Researcher: The target is a DUF2750 domain-containing protein from Alteromonadaceae: MTQTFSDLIAMDAEQRAEYTFTALLSQGQLWGLTQKAVWAMLSAEGDACTPLFPDQQTAQHWSDVHFPGAKARAISLDELQNTLFSQWQPDEVMLMLFPVVREEDAIVVKIDEMQQAIAEEQAR

The starting antibody Fv, with each chain numbered sequentially, is: VH: QVQLVQSGAEVKKPGSSVKVSCKASGGTFRYLVFSWVRQAPGQGLEWMGRIKISSGRTNYAQKFQGRVTITADESTSTAYMELSSLRSEDTAVYYCASSDEEDKYTDNYFGIWGQGTMVTVSS VL: DIQMTQSPSSLSASVGDRVTITCRASQGFDWPGAWYQQKPGKAPKLLIYDYDNLYTGVPSRFSGSGSGTDFTFTISSLQPEDIATYYCQQKHNAVYTFGGGTKVEIK

Co-folded model of the target and the binder:
């Protein structure tokens, strides 16, 4: 681990989003939350949002406060791109990147935006 | 609390179309996801399709694809369902239903229901 | 589209009995399930959301459980006013599916 848990959760929202995207591409995975074998979803202004995290510890720490009973689940880059985005797109699920307990702010992106960002990095 | 009031009963001939309205009040219309659910006499509930107001995106049950059109008018806070090429088996009560707007309630289920609109397709 | 298998299709029980209804969806990674009550001539009412949460105003004798594609609905002590048809429901890819319904009657 290049940074400690305390270092990660102390980042601001923009830094956390960038860190999570970088972790996805460098480690080939990120972490979501599941409860009762379904993906955890929140509602914000009529939009379903699912939180995504760079590692298990950050996911579980947030979940224990904001989504008790959910469990962190690893998602490979392949599963994200080739399975989950297509499952979530019809509902227009938004991606909440690395929320933390200490503050409400987190970067929220559309699946289209995330797909485009991944494709651009893969083409380099 | 969101309330949904539907248009009145209709009698239609086979081959025609029907358009049912569903007016929402008591909430923020753009945050709602509206579904249309029908129930033929003595039968179960059958989901027909939905519209997400904020995006205008629609999704339809495969059975109704090509015959149903769901629209909304934000200026009147009203959702519409139009079913074309009516047959006698389309005789049913048609409900509009929506998500509740509170953050703890997602669009996975229908917390708010209209009173239903009877559509009879005969002769 | 998802297929929902709800069982039983009907049941008859005495006041005070425990009643259990089950649903199974045809696919995994579905959204959390829900349960509705419908009395004749009335619109359905949401009772249980997200498998096991009571919707506002719903009596505590109603409960749910489950995960993934398998979930159950229980009335701990059947009351005369619970005569109704009960439906399960789940969403997958912005498509909603109801179970076939369970008609509950008093013996």
């Amino acid at each position: 681990m290049t940074q400690t848990f305390s270092d990660l959760i102390a980042m601001d929202a923009e830094q956390r989003a960038e860190y999570t995207f970088t972790a996805l591409l460098s480690q080939g995975q990120l972490w979501g939350l599941t409860q009762k074998a379904v993906w955890a979803m929140l509602s914000a202004e009529g939009d379903a949002c699912t939180p995504l995290f760079p590692d298990q510890q950050t996911a579980q720490h947030w979940s224990d406060v904001h989504f008790p009973g959910a469990k962190a689940r690893a998602i490979s880059l392949d599963e994200l791109q080739n399975t989950l985005f297509s499952q979530w797109q019809p509902d227009e699920v938004m991606l909440m990147l690395f929320p933390v307990v200490r503050e409400e702010d987190a970067i929220v992106v559309k699946i289209d935006e995330m797909q485009q960002a991944i494709a651009e990095e893969q083409a380099r | 609390q969101v309330q949904l009031v539907q248009s009145g009963a209709e009698v239609k001939k086979p081959g025609s179309s029907v358009k049912v309205s569903c007016k929402a009040s008591g909430g923020t219309f753009r945050y709602l996801v509206f579904s249309w659910v029908r129930q033929a006499p003595g039968q179960g509930l059958e989901w027909m399709g939905r519209i997400k107001i904020s995006s205008g995106r629609t999704n339809y049950a495969q059975k109704f694809q090509g015959r149903v059109t769901i629209t909304a008018d934000e200026s009147t806070s009203t959702a519409y369902m139009e079913l074309s090429s009516l047959r006698s088996e389309d005789t049913a009560v048609y409900y509009c239903a929506s998500s509740d707007e509170e953050d703890k309630y997602t669009d996975n289920y229908f917390g708010i229901w209209g009173q239903g609109t009877m559509v009879t397709v005969s002769s | 589209d998802i297929q929902m298998t709800q069982s039983p299709s009907s049941l008859s029980a005495s006041v005070g009995d425990r009643v259990t209804i089950t649903c199974r969806a045809s696919q995994g990674f579905d959204w959390p399930g829900a349960w509705y009550q419908q009395k004749p001539g009335k619109a359905p009412k949401l009772l249980i959301y997200d498998y096991d949460n009571l919707y506002t105003g719903v009596p505590s004798r109603f409960s749910g459980s489950g995960s993934g594609t398998d979930f159950t609905f229980t009335i701990s002590s059947l009351q005369p006013e619970d005569i109704a048809t009960y439906y399960c429901q789940q969403k997958h890819n912005a498509v909603y599916t109801f179970g076939g319904g369970t008609k509950v009657e008093i013996k």

Modeller: All structures and outcomes here are computed, and none is measured by experiment.

Researcher: What does heavy Tyr31Leu + light Asp50Lys do? Heavy Tyr31 in CDR-H1 rests against target Glu45, and light Asp50 in CDR-L2 grazes target Lys36.

Modeller: Predicted binding is reduced, and no reliable complex emerges. A lysine near target Lys36 may be repelled, though the lost aromatic ring could also matter.

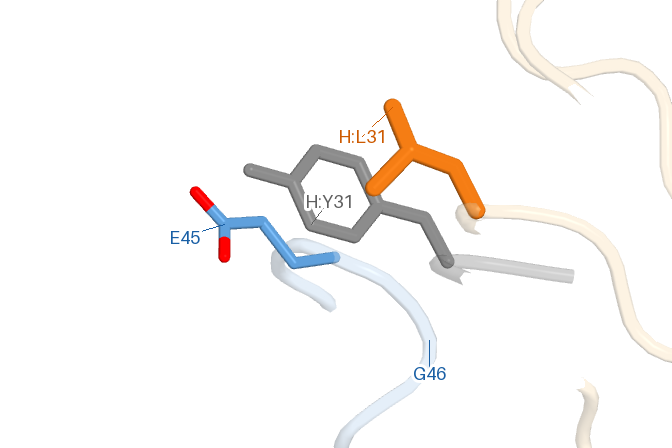
Heavy Tyr31Leu beside target Glu45 and Gly46, with the old side chain gray, the new one orange and target residues blue. Throughout, dashed lines are the polar contacts of just the one model drawn; the description keeps to bonds found in a majority of the models.

Researcher: How about heavy Tyr31Phe + heavy Ser55Gln + heavy Thr106Gln + light Asp50Glu? Heavy Ser55 in CDR-H2 hydrogen-bonds to target Glu92, and heavy Thr106 in CDR-H3 brushes target Ser43.

Modeller: Predicted affinity decreases, so the parent sequence stays. The docking is uncertain. Glutamine may be too long to reproduce serine's hydrogen bond, but the edits cannot be separated.

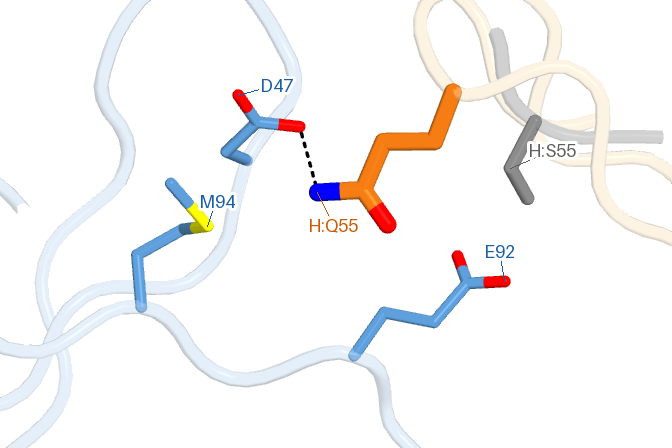
Heavy Ser55Gln near target Asp47, Glu92 and Met94.

Researcher: And light Pro32Phe alone? This CDR-L1 proline lies against target Val38.

Modeller: It reduces predicted binding, leaving no dependable pose. Perhaps the larger ring fits poorly among its present neighbours.

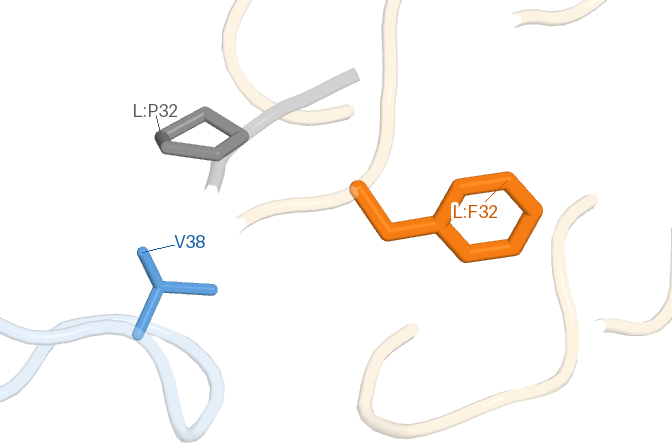
Light Pro32Phe beside target Val38.

Researcher: Take light Phe29Asp + light Asn93Gln. Light Phe29 in CDR-L1 contacts target Trp39, while light Asn93 in CDR-L3 meets target Gln87 and Pro90.

Modeller: Predicted binding is improved, and this candidate becomes the parent sequence. Light Asp29 makes no lasting contact, and light Gln93 leans on target Pro90. Salt bridges from heavy Arg50 to target Asp91 and heavy Arg57 to target Glu92 disappear, so the contacts do not explain the gain.

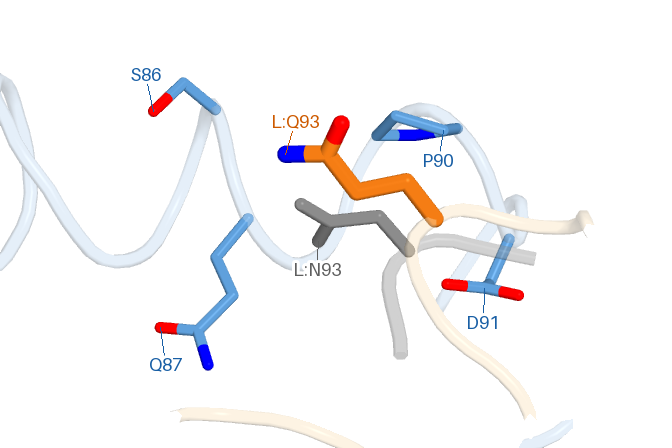
Light Asn93Gln near target Ser86, Gln87, Pro90 and Asp91.

Researcher: What of light Asp30Asn, at a CDR-L1 residue with no regular target contact?

Modeller: Predicted affinity increases, and the edit is kept. The asparagine just reaches target Val38, while light Trp31 loses target Val93. Removing a negative charge next to the new light Asp29 plausibly helps against this acidic surface.

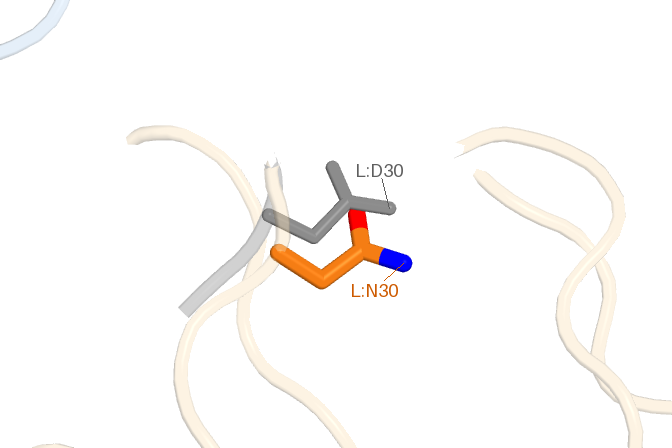
Light Asp30Asn, with no target residue close enough to draw.

Researcher: Heavy Lys104 in CDR-H3 also lacks a consistent contact. What follows from heavy Lys104Pro?

Modeller: Predicted binding is reduced. The proline finds no partner either, although the heavy Arg50 bridge and light Trp31's contact with target Val93 return. Proline may constrain the loop unfavorably, or the positive charge may be missed.

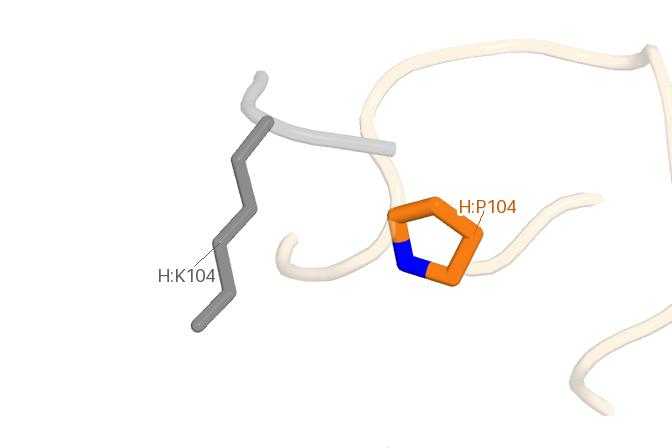
Heavy Lys104Pro, with the old binder laid onto the new pose and no target residue close enough to draw.

Researcher: Consider heavy Tyr31Phe + heavy Arg50Asp + light Pro32Gly + light Asp52Gly. The old residues respectively touch target Glu45, skim Pro90 and Asp91, contact Val38, and form a salt bridge with Lys36.

Modeller: Predicted affinity decreases, and the edits are dropped. The binder moves, and heavy Ser55 loses its hydrogen bond. Heavy Phe31 retains target Glu45, but heavy Asp50 is disengaged and the glycines only graze their partners. Losing the bridge to target Lys36 and placing an acid near target Asp91 are both plausible costs.

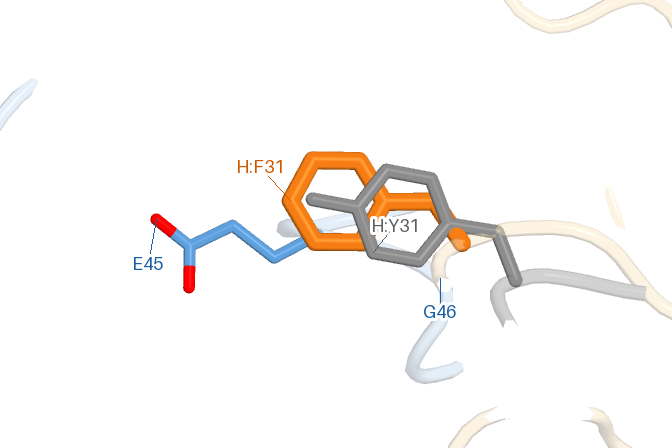
Heavy Tyr31Phe beside target Glu45 and Gly46.

Researcher: What about heavy Arg57Gly + heavy Asn59Asp + light Asp50Lys + light Ala94Ser? In CDR-H2, heavy Arg57 again bridges to target Glu92 and heavy Asn59 brushes target Pro90. Light Asp50 grazes target Lys36, and light Ala94's backbone hydrogen-bonds to target Asp91.

Modeller: Predicted binding is greatly reduced, with no trustworthy arrangement. Heavy Asp59 and light Lys50 may each face like charges, and glycine leaves no side chain against target Glu92. None can be blamed individually.

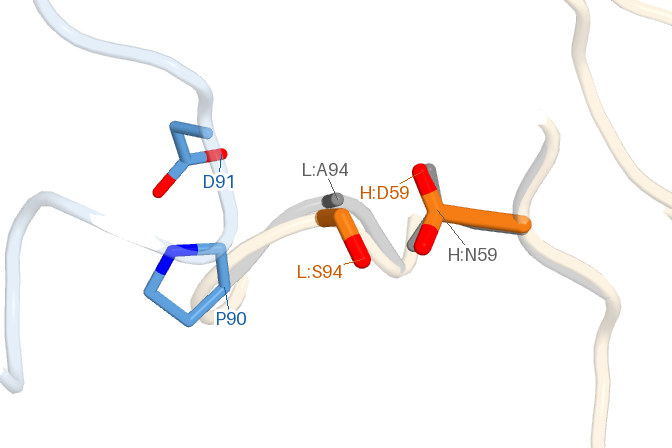
Light Ala94Ser and heavy Asn59Asp near target Pro90 and Asp91, with the candidate laid onto the parent's pose.

Researcher: How does heavy Val33Tyr fare? This CDR-H1 valine has no persistent target contact.

Modeller: Predicted affinity decreases, so valine stays. The tyrosine hydrogen-bonds to the backbone of target Gly46, and other contacts appear, including a heavy Lys52 bridge to target Glu92. These gains leave the decline unexplained.

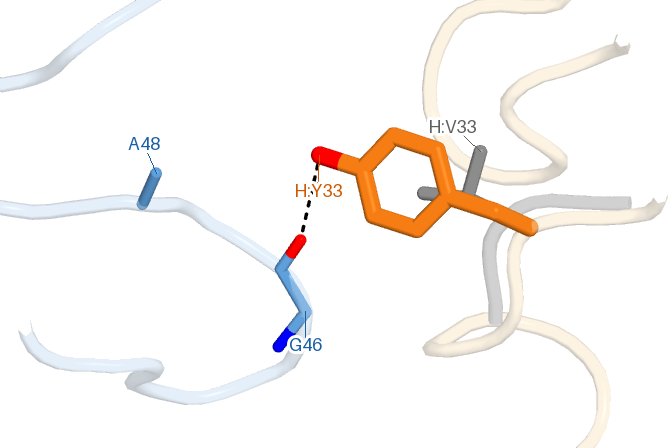
Heavy Val33Tyr near target Gly46 and Ala48.

Researcher: And light Tyr51Arg, where the CDR-L2 tyrosine lightly touches target Lys36?

Modeller: Predicted binding is sharply reduced, and the binder cannot be placed reliably. As with light Asp50Lys, a positive charge arrives near target Lys36, suggesting repulsion, though the ring may also support the loop.

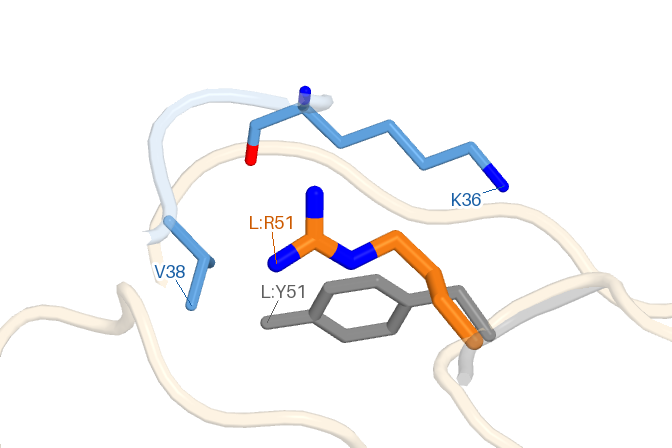
Light Tyr51Arg near target Lys36 and Val38, with the candidate laid onto the parent's pose.

Researcher: What does heavy Arg57Leu do? The arginine lies along target Glu92 and pairs with its charge.

Modeller: Predicted affinity increases, giving a new parent sequence. Leucine still rests on target Glu92. Heavy Lys52 switches its bridge from target Asp47 to Glu92, heavy Arg50 bridges to target Asp91, and heavy Asp103 hydrogen-bonds to target Glu45's backbone. Light Trp31 and Ala94 lose contacts with target Asp91. Heavy position 57 apparently needs no charge when a neighbour supplies it.

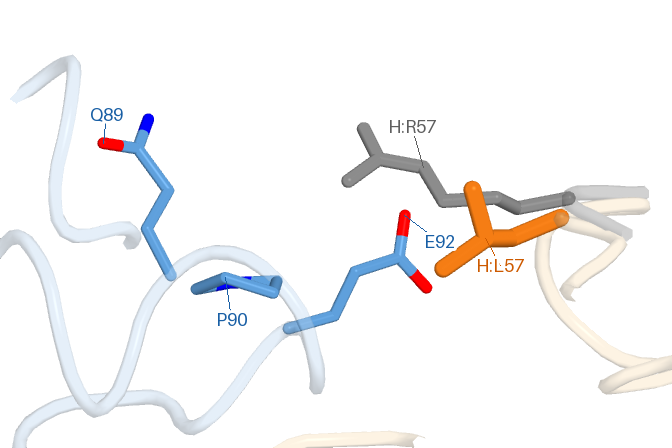
Heavy Arg57Leu near target Gln89, Pro90 and Glu92.

Researcher: What about heavy Val33Tyr in this parent, where the valine still has no firm contact?

Modeller: Predicted binding is greatly reduced. The tyrosine again bonds to target Gly46's backbone, but the binder repositions. Despite some new contacts, heavy Asp103 loses target Ser43 and Glu45, and heavy Asn108 loses target Met41. Accommodating the ring here seems to disturb CDR-H3.

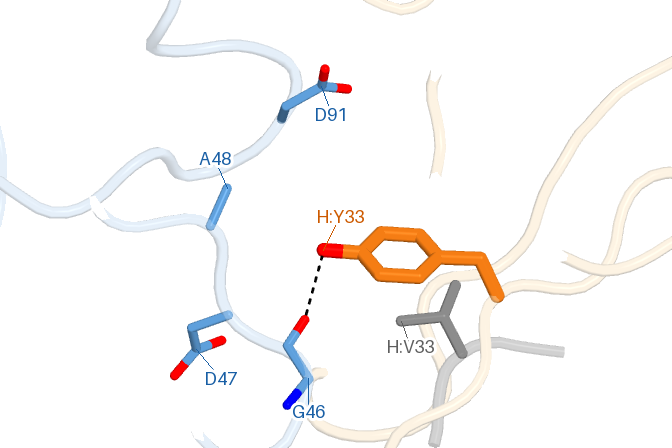
Heavy Val33Tyr near target Gly46, Asp47, Ala48 and Asp91.

Researcher: Take heavy Val33Tyr + heavy Asn108Phe + light Pro32Tyr + light Lys91His. Heavy Val33 is unengaged, heavy Asn108 in CDR-H3 touches target Met41, light Pro32 meets target Val38, and light Lys91 in CDR-L3 bridges to target Asp91.

Modeller: Predicted binding is improved, and all four are carried forward. In an altered pose, heavy Phe108 contacts target Met41, Ala48 and Asp91. Light Tyr32 covers target Val38 and Met41 and hydrogen-bonds to Trp39's backbone, a bond phenylalanine's side chain cannot make. Light His91 hydrogen-bonds to target Asp91.

Heavy Tyr33 now bonds to target Ala48's backbone, and heavy Lys104 pairs backbone to backbone with target Ser43, while heavy Asp103 loses its contacts. The rings probably fit as a group, but no single edit can take the credit.

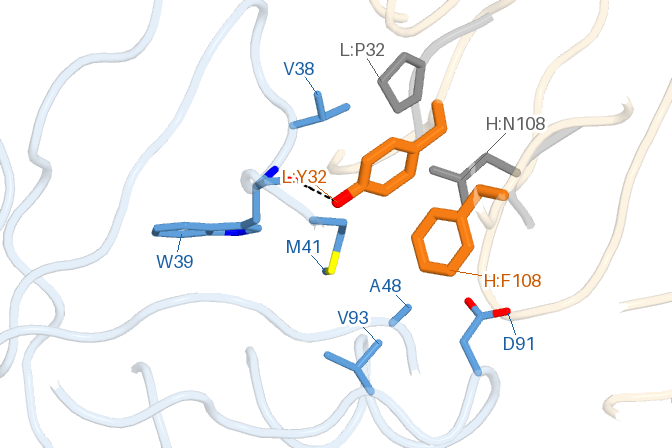
Heavy Asn108Phe and light Pro32Tyr near target Val38, Trp39, Met41, Ala48, Asp91 and Val93.

Researcher: How about heavy Lys52Met + light Asp52Glu? Heavy Lys52 in CDR-H2 bridges to target Asp47 and Glu92, and light Asp52 to target Lys36.

Modeller: Predicted affinity decreases steeply, with no credible docking. Methionine cannot neutralize those acids, which is the likelier cause, though the longer glutamate may contribute.

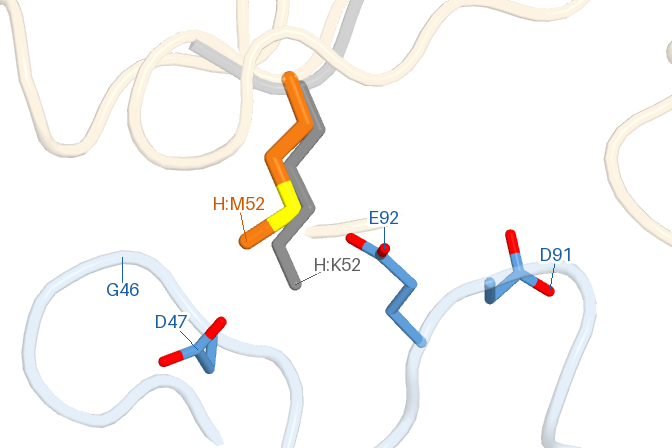
Heavy Lys52Met near target Asp47, Asp91 and Glu92, with the candidate laid onto the parent's pose.

Researcher: And heavy Phe108Ile, where the ring sits against target Met41, Ala48 and Asp91?

Modeller: Predicted binding is strongly reduced, and the complex becomes uncertain. Isoleucine is hydrophobic too, but its shorter, branched shape probably cannot fill the space the ring occupies in this parent.

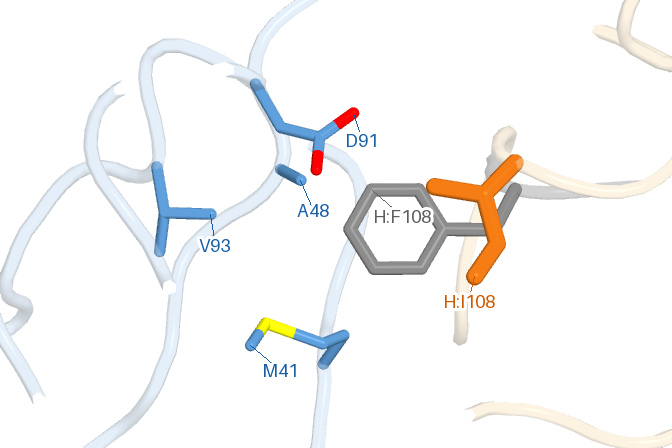
Heavy Phe108Ile near target Met41, Ala48, Asp91 and Val93.

Researcher: Which design is best overall?

Modeller: The one carrying heavy Val33Tyr + Arg57Leu + Asn108Phe and light Phe29Asp + Asp30Asn + Pro32Tyr + Lys91His + Asn93Gln. Its predicted binding is greatly improved over the start, and its interface is modelled with confidence: VH: QVQLVQSGAEVKKPGSSVKVSCKASGGTFRYLYFSWVRQAPGQGLEWMGRIKISSGLTNYAQKFQGRVTITADESTSTAYMELSSLRSEDTAVYYCASSDEEDKYTDFYFGIWGQGTMVTVSS VL: DIQMTQSPSSLSASVGDRVTITCRASQGDNWYGAWYQQKPGKAPKLLIYDYDNLYTGVPSRFSGSGSGTDFTFTISSLQPEDIATYYCQQHHQAVYTFGGGTKVEIK

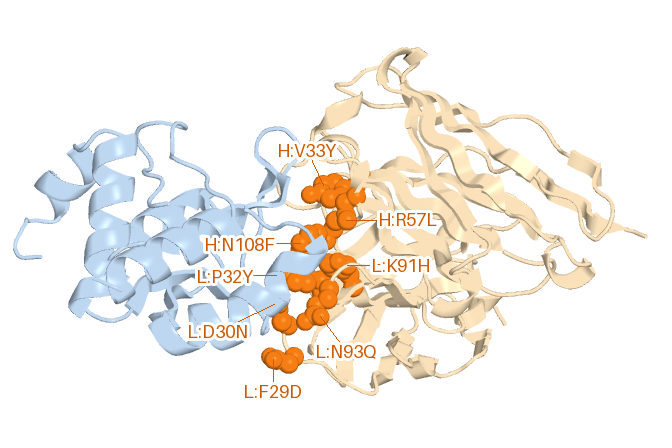
The final complex, with the target pale blue, the binder pale orange and side chains that differ from the start as orange spheres.

Researcher: What does this target want from a binder?

Modeller: The predictions favor aromatic cover over target Val38, Met41 and Ala48, from heavy Phe108 and light Tyr32, with tyrosines at light 32 and heavy 33 bonding to the target's backbone. Target Asp47, Asp91 and Glu92 suit positive partners at heavy Arg50 and Lys52, supported by hydrogen bonds from heavy Ser55, light His91 and light Ala94's backbone. Heavy 57 does better as leucine, and light 30 as a neutral asparagine, which ends up bonding to target Gln87. Target Lys36 suits the acidic light Asp52 alongside light Tyr51.

The predictions disfavor positive charges near target Lys36, proline at heavy 104, and isoleucine in place of heavy Phe108. Removing heavy Lys52's charge looks risky, as does adding a ring at heavy 33 or light 32 without accompanying edits.